The target was the phosphatase-like domain of a beta-lactamase hydrolase-like protein from Pseudomonadota.

Target sequence: MQNILYLCILITIIPYERRSMQLYWLSDNIGVCDQISPEDVLELSSCGVKSIICNRPDRESGPDQPDADSIGQASKKLGIEFAFHPVESNFQTEQDASEMAKYLCKLPKPIIAYCRSGGRSTALIGLAEQLQFINLQELE

Starting binder, 63 residues: QSVEELADELIEPLRRILEDEYELFLKKNPGKSAVAFKEVTEKFLKLIRKQSIERIAKAREEQ

The two are predicted to dock like this:
Amino acid sequence: MQNILYLCILITIIPYERRSMQLYWLSDNIGVCDQISPEDVLELSSCGVKSIICNRPDRESGPDQPDADSIGQASKKLGIEFAFHPVESNFQTEQDASEMAKYLCKLPKPIIAYCRSGGRSTALIGLAEQLQFINLQELE
Amino acid sequence: QSVEELADELIEPLRRILEDEYELFLKKNPGKSAVAFKEVTEKFLKLIRKQSIERIAKAREEQ
């Protein structure tokens, strides 16, 4: 009991310094960011985000990488649509871009897509635009 | 600050995360090529830059 109370006091007393998400808007309605936590979903909700797409495979990094399902559950609690579309970096296929385009067109906006750094999500959206599966300006 | 300089400041972080992703891929996949990745992403950065310039210029006209 005393160890549990001490641990709770340490968590409460130490200021929780929220890591700032590295969020980049590609248009008024489509953005990308680095890996998010379930707590970050609350901040996205407060900014008016309506949908999240995860482009990162589970267990790509160490044990601190949140599973996509945990982000999806946090999203659903806040009324945010969630899509799991994992892709490998630098091996994105035309099929990957086509599937991404379906989400970008269908999901309520604004949409945030995330991976490790946002780079993979950005490249995937760029490929979809280049293949003319989307027009980024029209999704605005 | 010019419209172009401001657009470049907005684009530069996107360029850096794309460069970081490219470098990580090369480290994890020695001997593999990612030329298509670079070509796609540079073309996309040019598009986003052009759109940013247009949005900034429009916003300044409306002030």

The site spanned the target's strand and loop at Tyr24 to Asp28, loops around Ser89 and Arg116, and a helical surface from Gly119 to Gln130, with Leu136 and Gln137 nearby. The binder met it with two helices. Binding was never measured, and all structures and outcomes here are computer predictions. Each step was compared with the running best, initially the starting binder.

## Step 1: F44R

F44R underperformed badly in silico. Phe44, on the binder's second helix, had nestled against the target's Leu26, Thr122, Ile125, Gly126, Glu129 and Leu136. With arginine, no reliable pose emerged, suggesting that this largely nonpolar pocket resisted a charge.

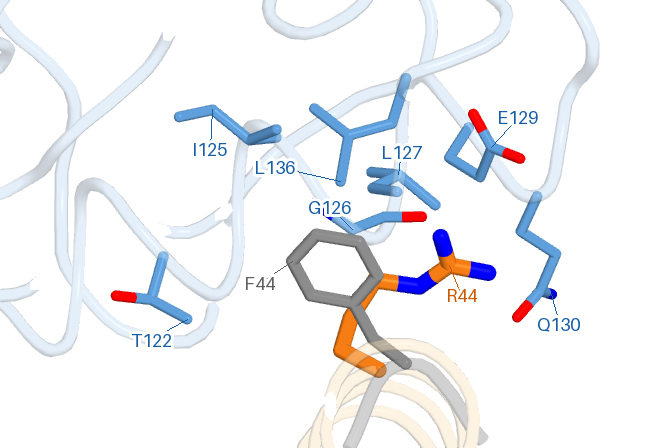
F44R laid onto the earlier pose near target Ile125, Gly126 and Leu136, with the old side chain gray, the new one orange and target residues blue. Here and below, any dashes link polar atoms that lie close in one sampled model; a bond that most other predictions lack is treated as absent in the text.

## Step 2: R55W

R55W was predicted to bind far worse. Arg55, later in the second helix, had only brushed the target's Leu26, Ser27 and Asp28, yet tryptophan left the placement uncertain. Such light contacts hardly explained this, though added bulk or lost charge near Asp28 may have mattered.

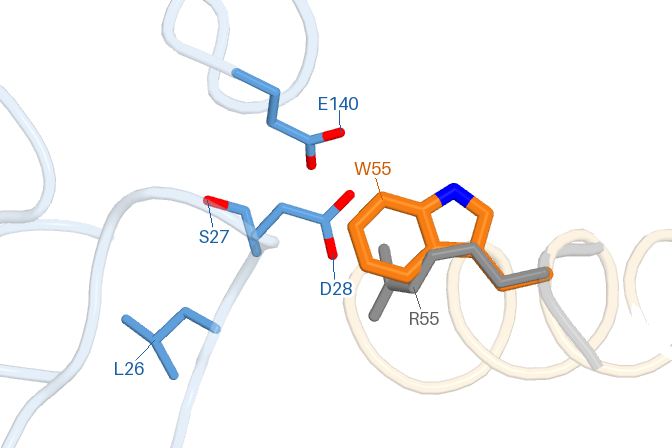
R55W laid onto the earlier pose beside target Leu26, Ser27 and Asp28.

## Step 3: L18A

With L18A, predicted binding was worse. Leu18, on the first helix, had covered the target's Gly119, Thr122 and Ala123. Alanine was apparently too short to reach them, and binder Thr41 also lost touch with Ala123.

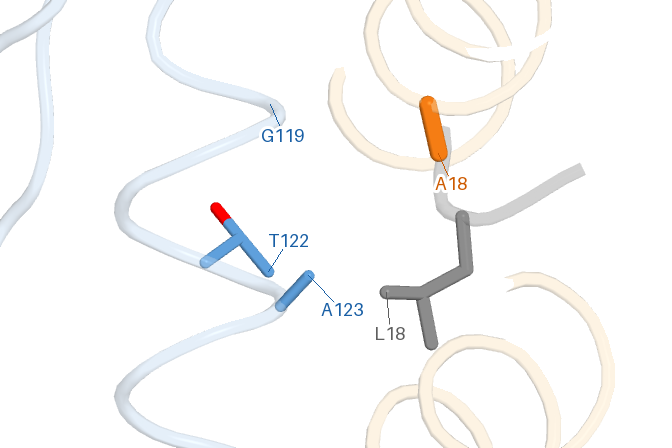
L18A with target Gly119, Thr122 and Ala123.

## Step 4: F44Y

F44Y underperformed by a wide margin in silico. Adding just a hydroxyl to the ring left no dependable pose, perhaps because the pocket by target Leu26 and Ile125 accommodated polar groups poorly.

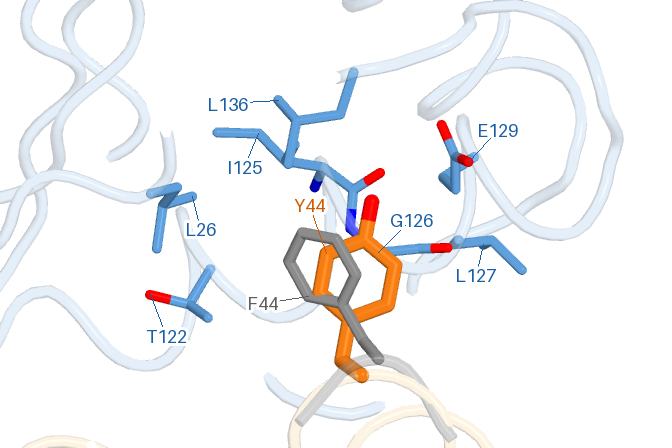
F44Y laid onto the earlier pose among target Leu26, Ile125 and Leu136.

## Step 5: Q51M

Q51M outperformed the starting binder in silico and became the running best. Gln51, on the second helix, had rested against target Gln137. Methionine also reached Ser27 and Leu136, while binder Leu47 picked up Gln137. A flexible, nonpolar side chain plausibly extended the hydrophobic patch.

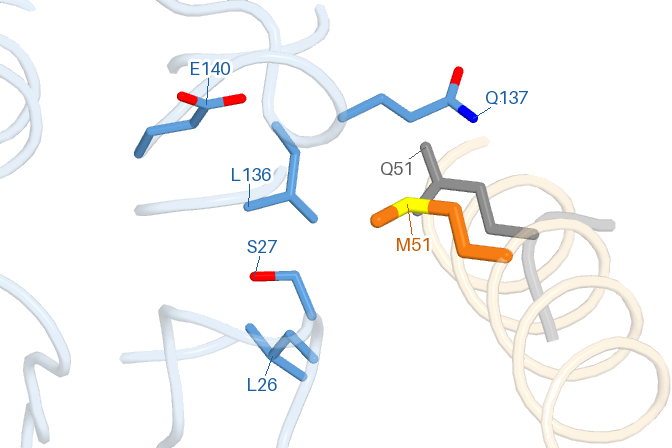
Q51M with target Ser27, Leu136 and Gln137.

## Step 6: L18I

L18I left predicted binding about the same and was not kept. Isoleucine held target Thr122 but gave up Ala123. Gains elsewhere, including a salt bridge from binder Glu21 to target Arg116, may have compensated.

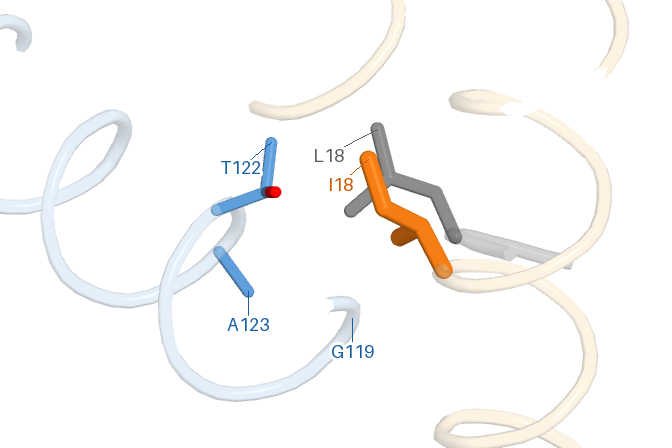
L18I beside target Thr122 and Ala123.

## Step 7: L14F + L47V

L14F + L47V matched the running best in silico, and neither edit stayed. On the first helix, Phe14 added target Val32 to leucine's contacts with Tyr24 and Leu26. On the second, the shorter Val47 lost target Gln137 and only grazed Glu129. Gain and loss may have cancelled.

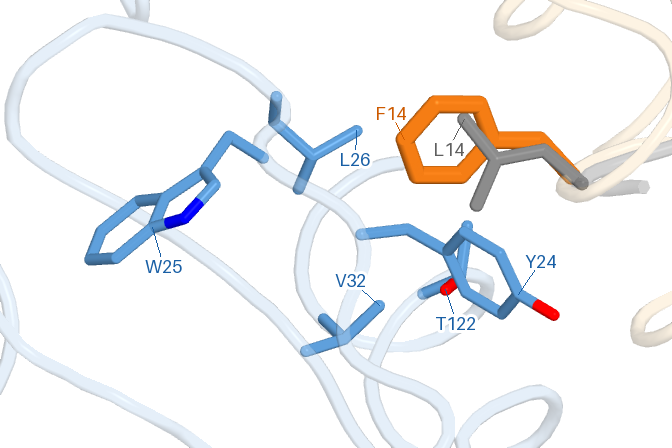
L14F with target Tyr24, Leu26 and Val32.

## Step 8: P13G + R60M

P13G + R60M was predicted to bind better, and both edits were carried forward. Gly13 largely gave up proline's contact with target Tyr24, but binder Leu10 now lay against it. Binder Leu18 reached target Gly119, and Arg55 hydrogen-bonded to the backbone of target Trp25. Position 60 had no lasting target contact either way. Removing proline may have relaxed the first helix, but neither edit was tested alone.

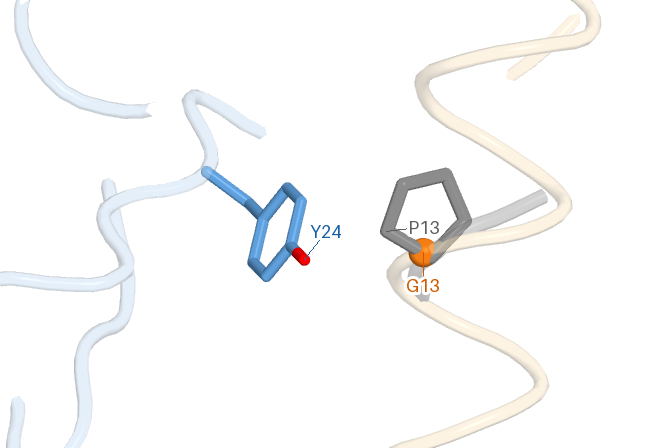
P13G next to target Tyr24.

## Step 9: L24F + I48A

Predicted binding held roughly level with L24F + I48A, so the pair was dropped. Binder Leu24 had skimmed target Ser89 and Arg116, whereas phenylalanine leaned on Glu60 and Arg116. Binder Asp20 also formed a salt bridge to Arg116. On the second helix, Ala48 lost target Leu26, and Phe44 lost Ile125 and Glu129, possibly offsetting those gains.

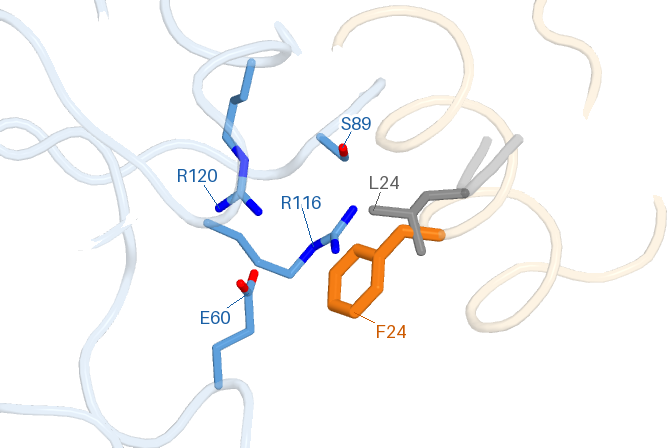
L24F with target Glu60, Ser89 and Arg116.

## Step 10: E21R + F44H

E21R + F44H fell far below the running best in silico. Glu21, on the first helix, had made a hydrogen bond to target Ser89 and a salt bridge to Arg120. The variant had no trustworthy pose. Charge reversal and a polar ring in the Phe44 pocket were both plausible, inseparable causes.

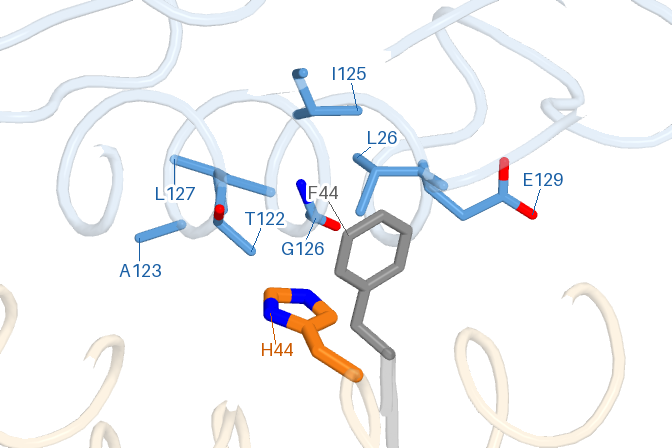
F44H laid onto the earlier pose near target Leu26, Ile125 and Gly126.

## Step 11: F44T + I56L

F44T + I56L was predicted to bind worse. Thr44 touched target Gly126 and hydrogen-bonded to Gln130 but surrendered the ring's other contacts. Position 56 stayed off the interface, making the underfilled pocket the likelier cause.

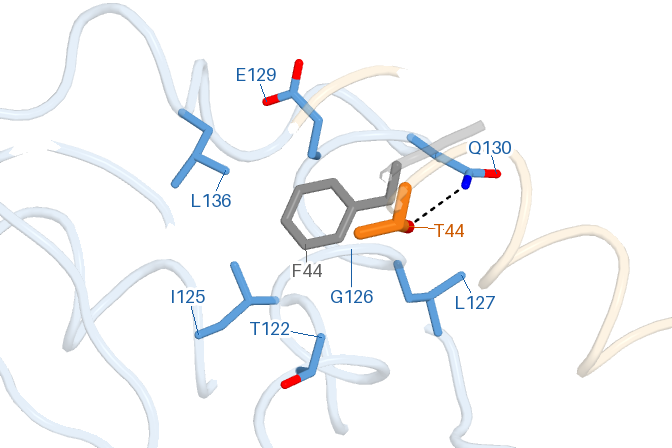
F44T with target Gly126, Gln130 and Leu136.

## Step 12: E21Y

E21Y severely underperformed in silico, and the binder could not be placed with confidence. Tyrosine was bulkier and lacked the charge that had paired with target Arg120, so this pointed to glutamate's fit and polar bonds as important.

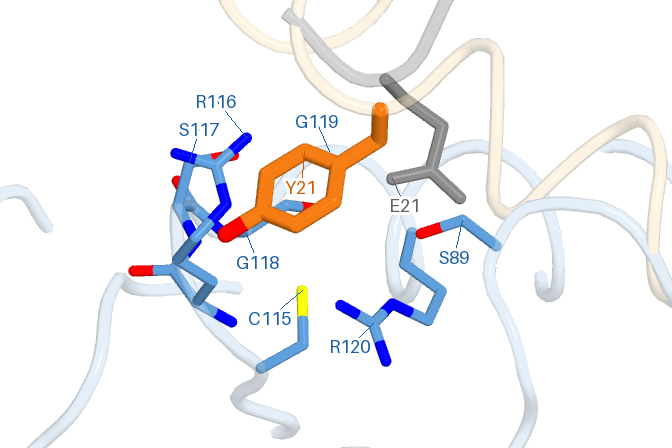
E21Y laid onto the earlier pose near target Ser89, Gly119 and Arg120.

## Step 13: F44Y

Tried on the updated running best, F44Y was again predicted to bind far worse. Tyrosine kept most pocket contacts and hydrogen-bonded to target Glu129, but the binder shifted. Its Leu14 left target Leu26, and its Ile17 left Tyr24 and Gly118. Accommodating the hydroxyl seemingly cost packing along the first helix.

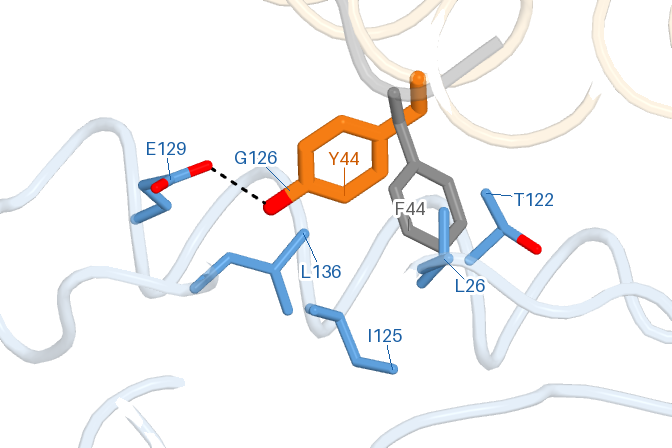
F44Y with target Leu26, Gly126 and Glu129, the old binder laid onto the new pose.

## Step 14: D20T

D20T made little difference in silico and was set aside. Asp20, on the first helix, had made only glancing contact with target Arg116 and Ser117. Threonine made no lasting contact, but there was apparently little to lose.

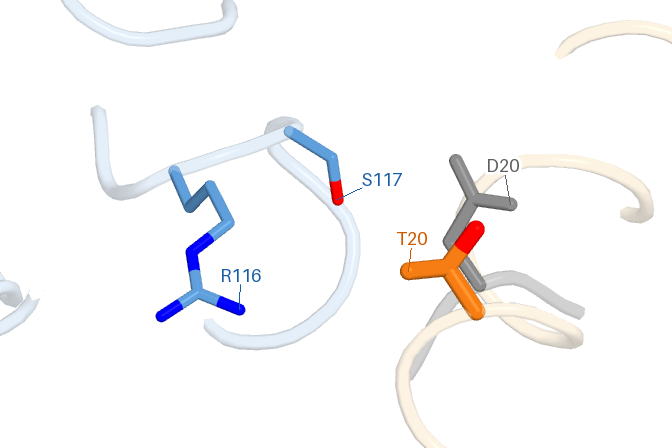
D20T near target Arg116 and Ser117.

## Step 15: L18K + A59G

For L18K + A59G, predicted binding was much worse, with no credible pose. Lysine brought a charge where leucine had covered target Gly119, Thr122 and Ala123, a likely mismatch. Ala59 had been off the interface, although glycine could have loosened the second helix.

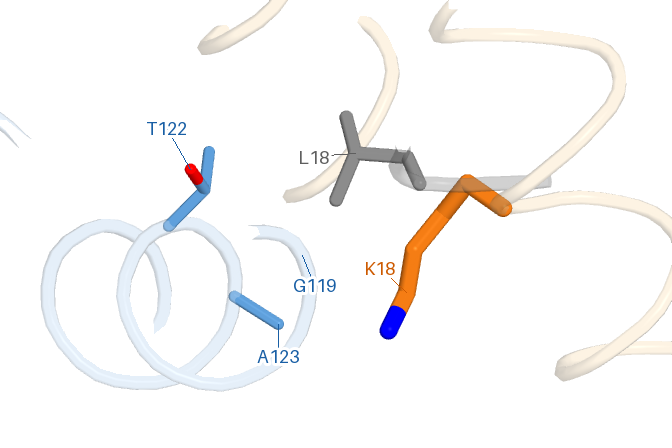
L18K laid onto the earlier pose near target Gly119, Thr122 and Ala123.

## Step 16: F25M

F25M outperformed the running best in silico and replaced it. Late in the first helix, Phe25 had contacted target Asn90, while methionine reached Phe91 too. Binder Lys28 gained a hydrogen bond to the target's Ser89 backbone, and Asn29 bonded to Asn90 and touched Phe91. The slimmer side chain probably let this region settle against the loop.

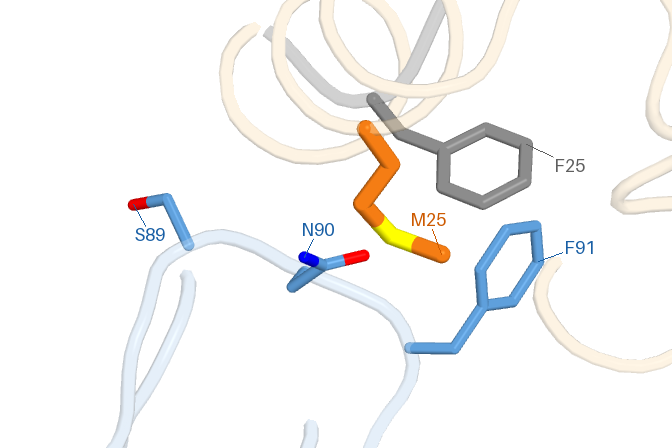
F25M with target Ser89, Asn90 and Phe91.

## Step 17: L18V + F44Q

L18V + F44Q underperformed heavily in silico. Val18 kept target Thr122 but lost Ala123, while Gln44 retained only Gly126, hydrogen-bonding to its backbone. Binder Thr41 and Leu47 lost contacts too. Both edits removed nonpolar surface, and their shares could not be separated.

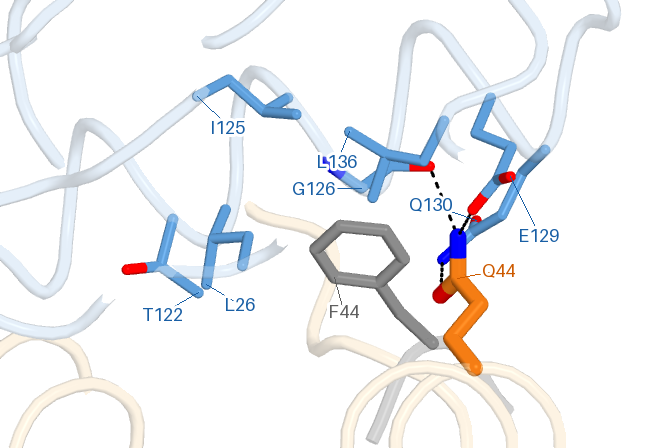
F44Q with target Leu26, Gly126 and Leu136.

## Step 18: L10F

L10F was predicted to bind about as well and was not adopted. Early in the first helix, phenylalanine kept leucine's contact with target Tyr24 and added Ile11. This edge of the site seemed to tolerate bulk without rewarding it.

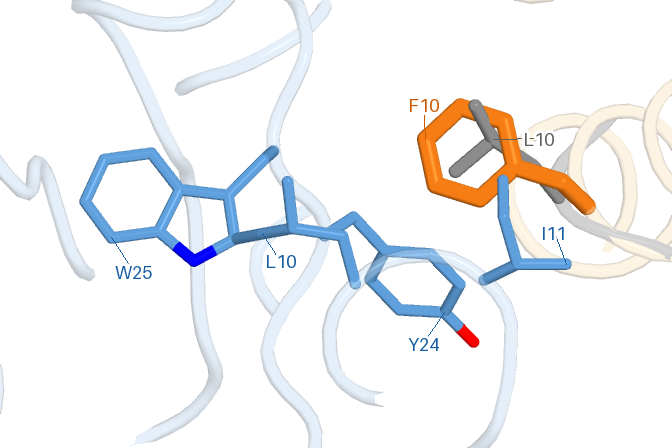
L10F with target Ile11 and Tyr24.

## Step 19: K28P + F37L

K28P + F37L underperformed in silico. Pro28 lost lysine's hydrogen bond to the target's Ser89 backbone, and Leu37 only brushed target Ala123, where phenylalanine had sat firmly. The binder's Glu21 and Asn29 also lost their bonds to target Ser89 and Asn90. Proline may have distorted the first helix's end, though either edit could have contributed.

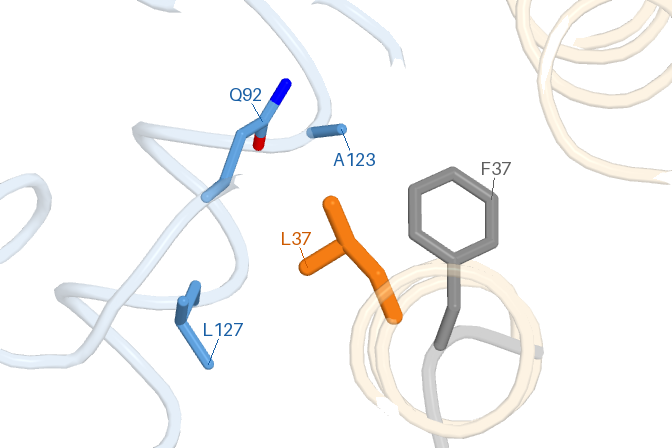
F37L with target Gln92, Ala123 and Leu127.

## What the predictions favored

The best design came from step 16 and carried P13G + F25M + Q51M + R60M. It was predicted to bind far better than the starting binder, with a confidently modelled interface.

Final sequence: QSVEELADELIEGLRRILEDEYELMLKKNPGKSAVAFKEVTEKFLKLIRKMSIERIAKAMEEQ

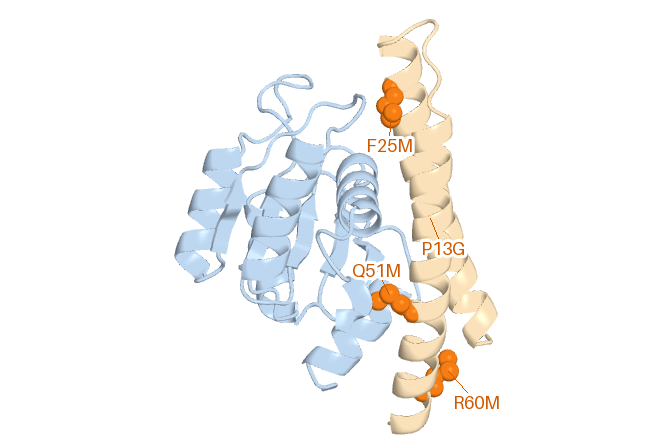
The whole final complex, with the target pale blue, the binder pale orange and side chains differing from the start as orange spheres.

The predictions favored a large, nonpolar ring at binder position 44, filling the pocket by target Leu26, Ile125 and Leu136. Every replacement tried was polar or charged, and all fared worse, even those making new hydrogen bonds. Position 18 suited leucine or isoleucine against target Thr122, while binder Leu10, Leu14 and Ile17 covered target Tyr24.

Around that core, the predictions favored methionine at binder position 51, against target Leu136 and Gln137, and at 25, against Asn90 and Phe91. Polar contacts came from binder Glu21 with target Ser89 and Arg120, Arg55 with Trp25 and Asp28, and Lys28 and Asn29 with the Ser89 loop.

The changes to avoid, by these predictions, were polarity at binder position 44, alanine and probably charge at 18, and bulky aromatics in place of Glu21 or Arg55. Proline at 28 combined with leucine at 37 was also disfavored.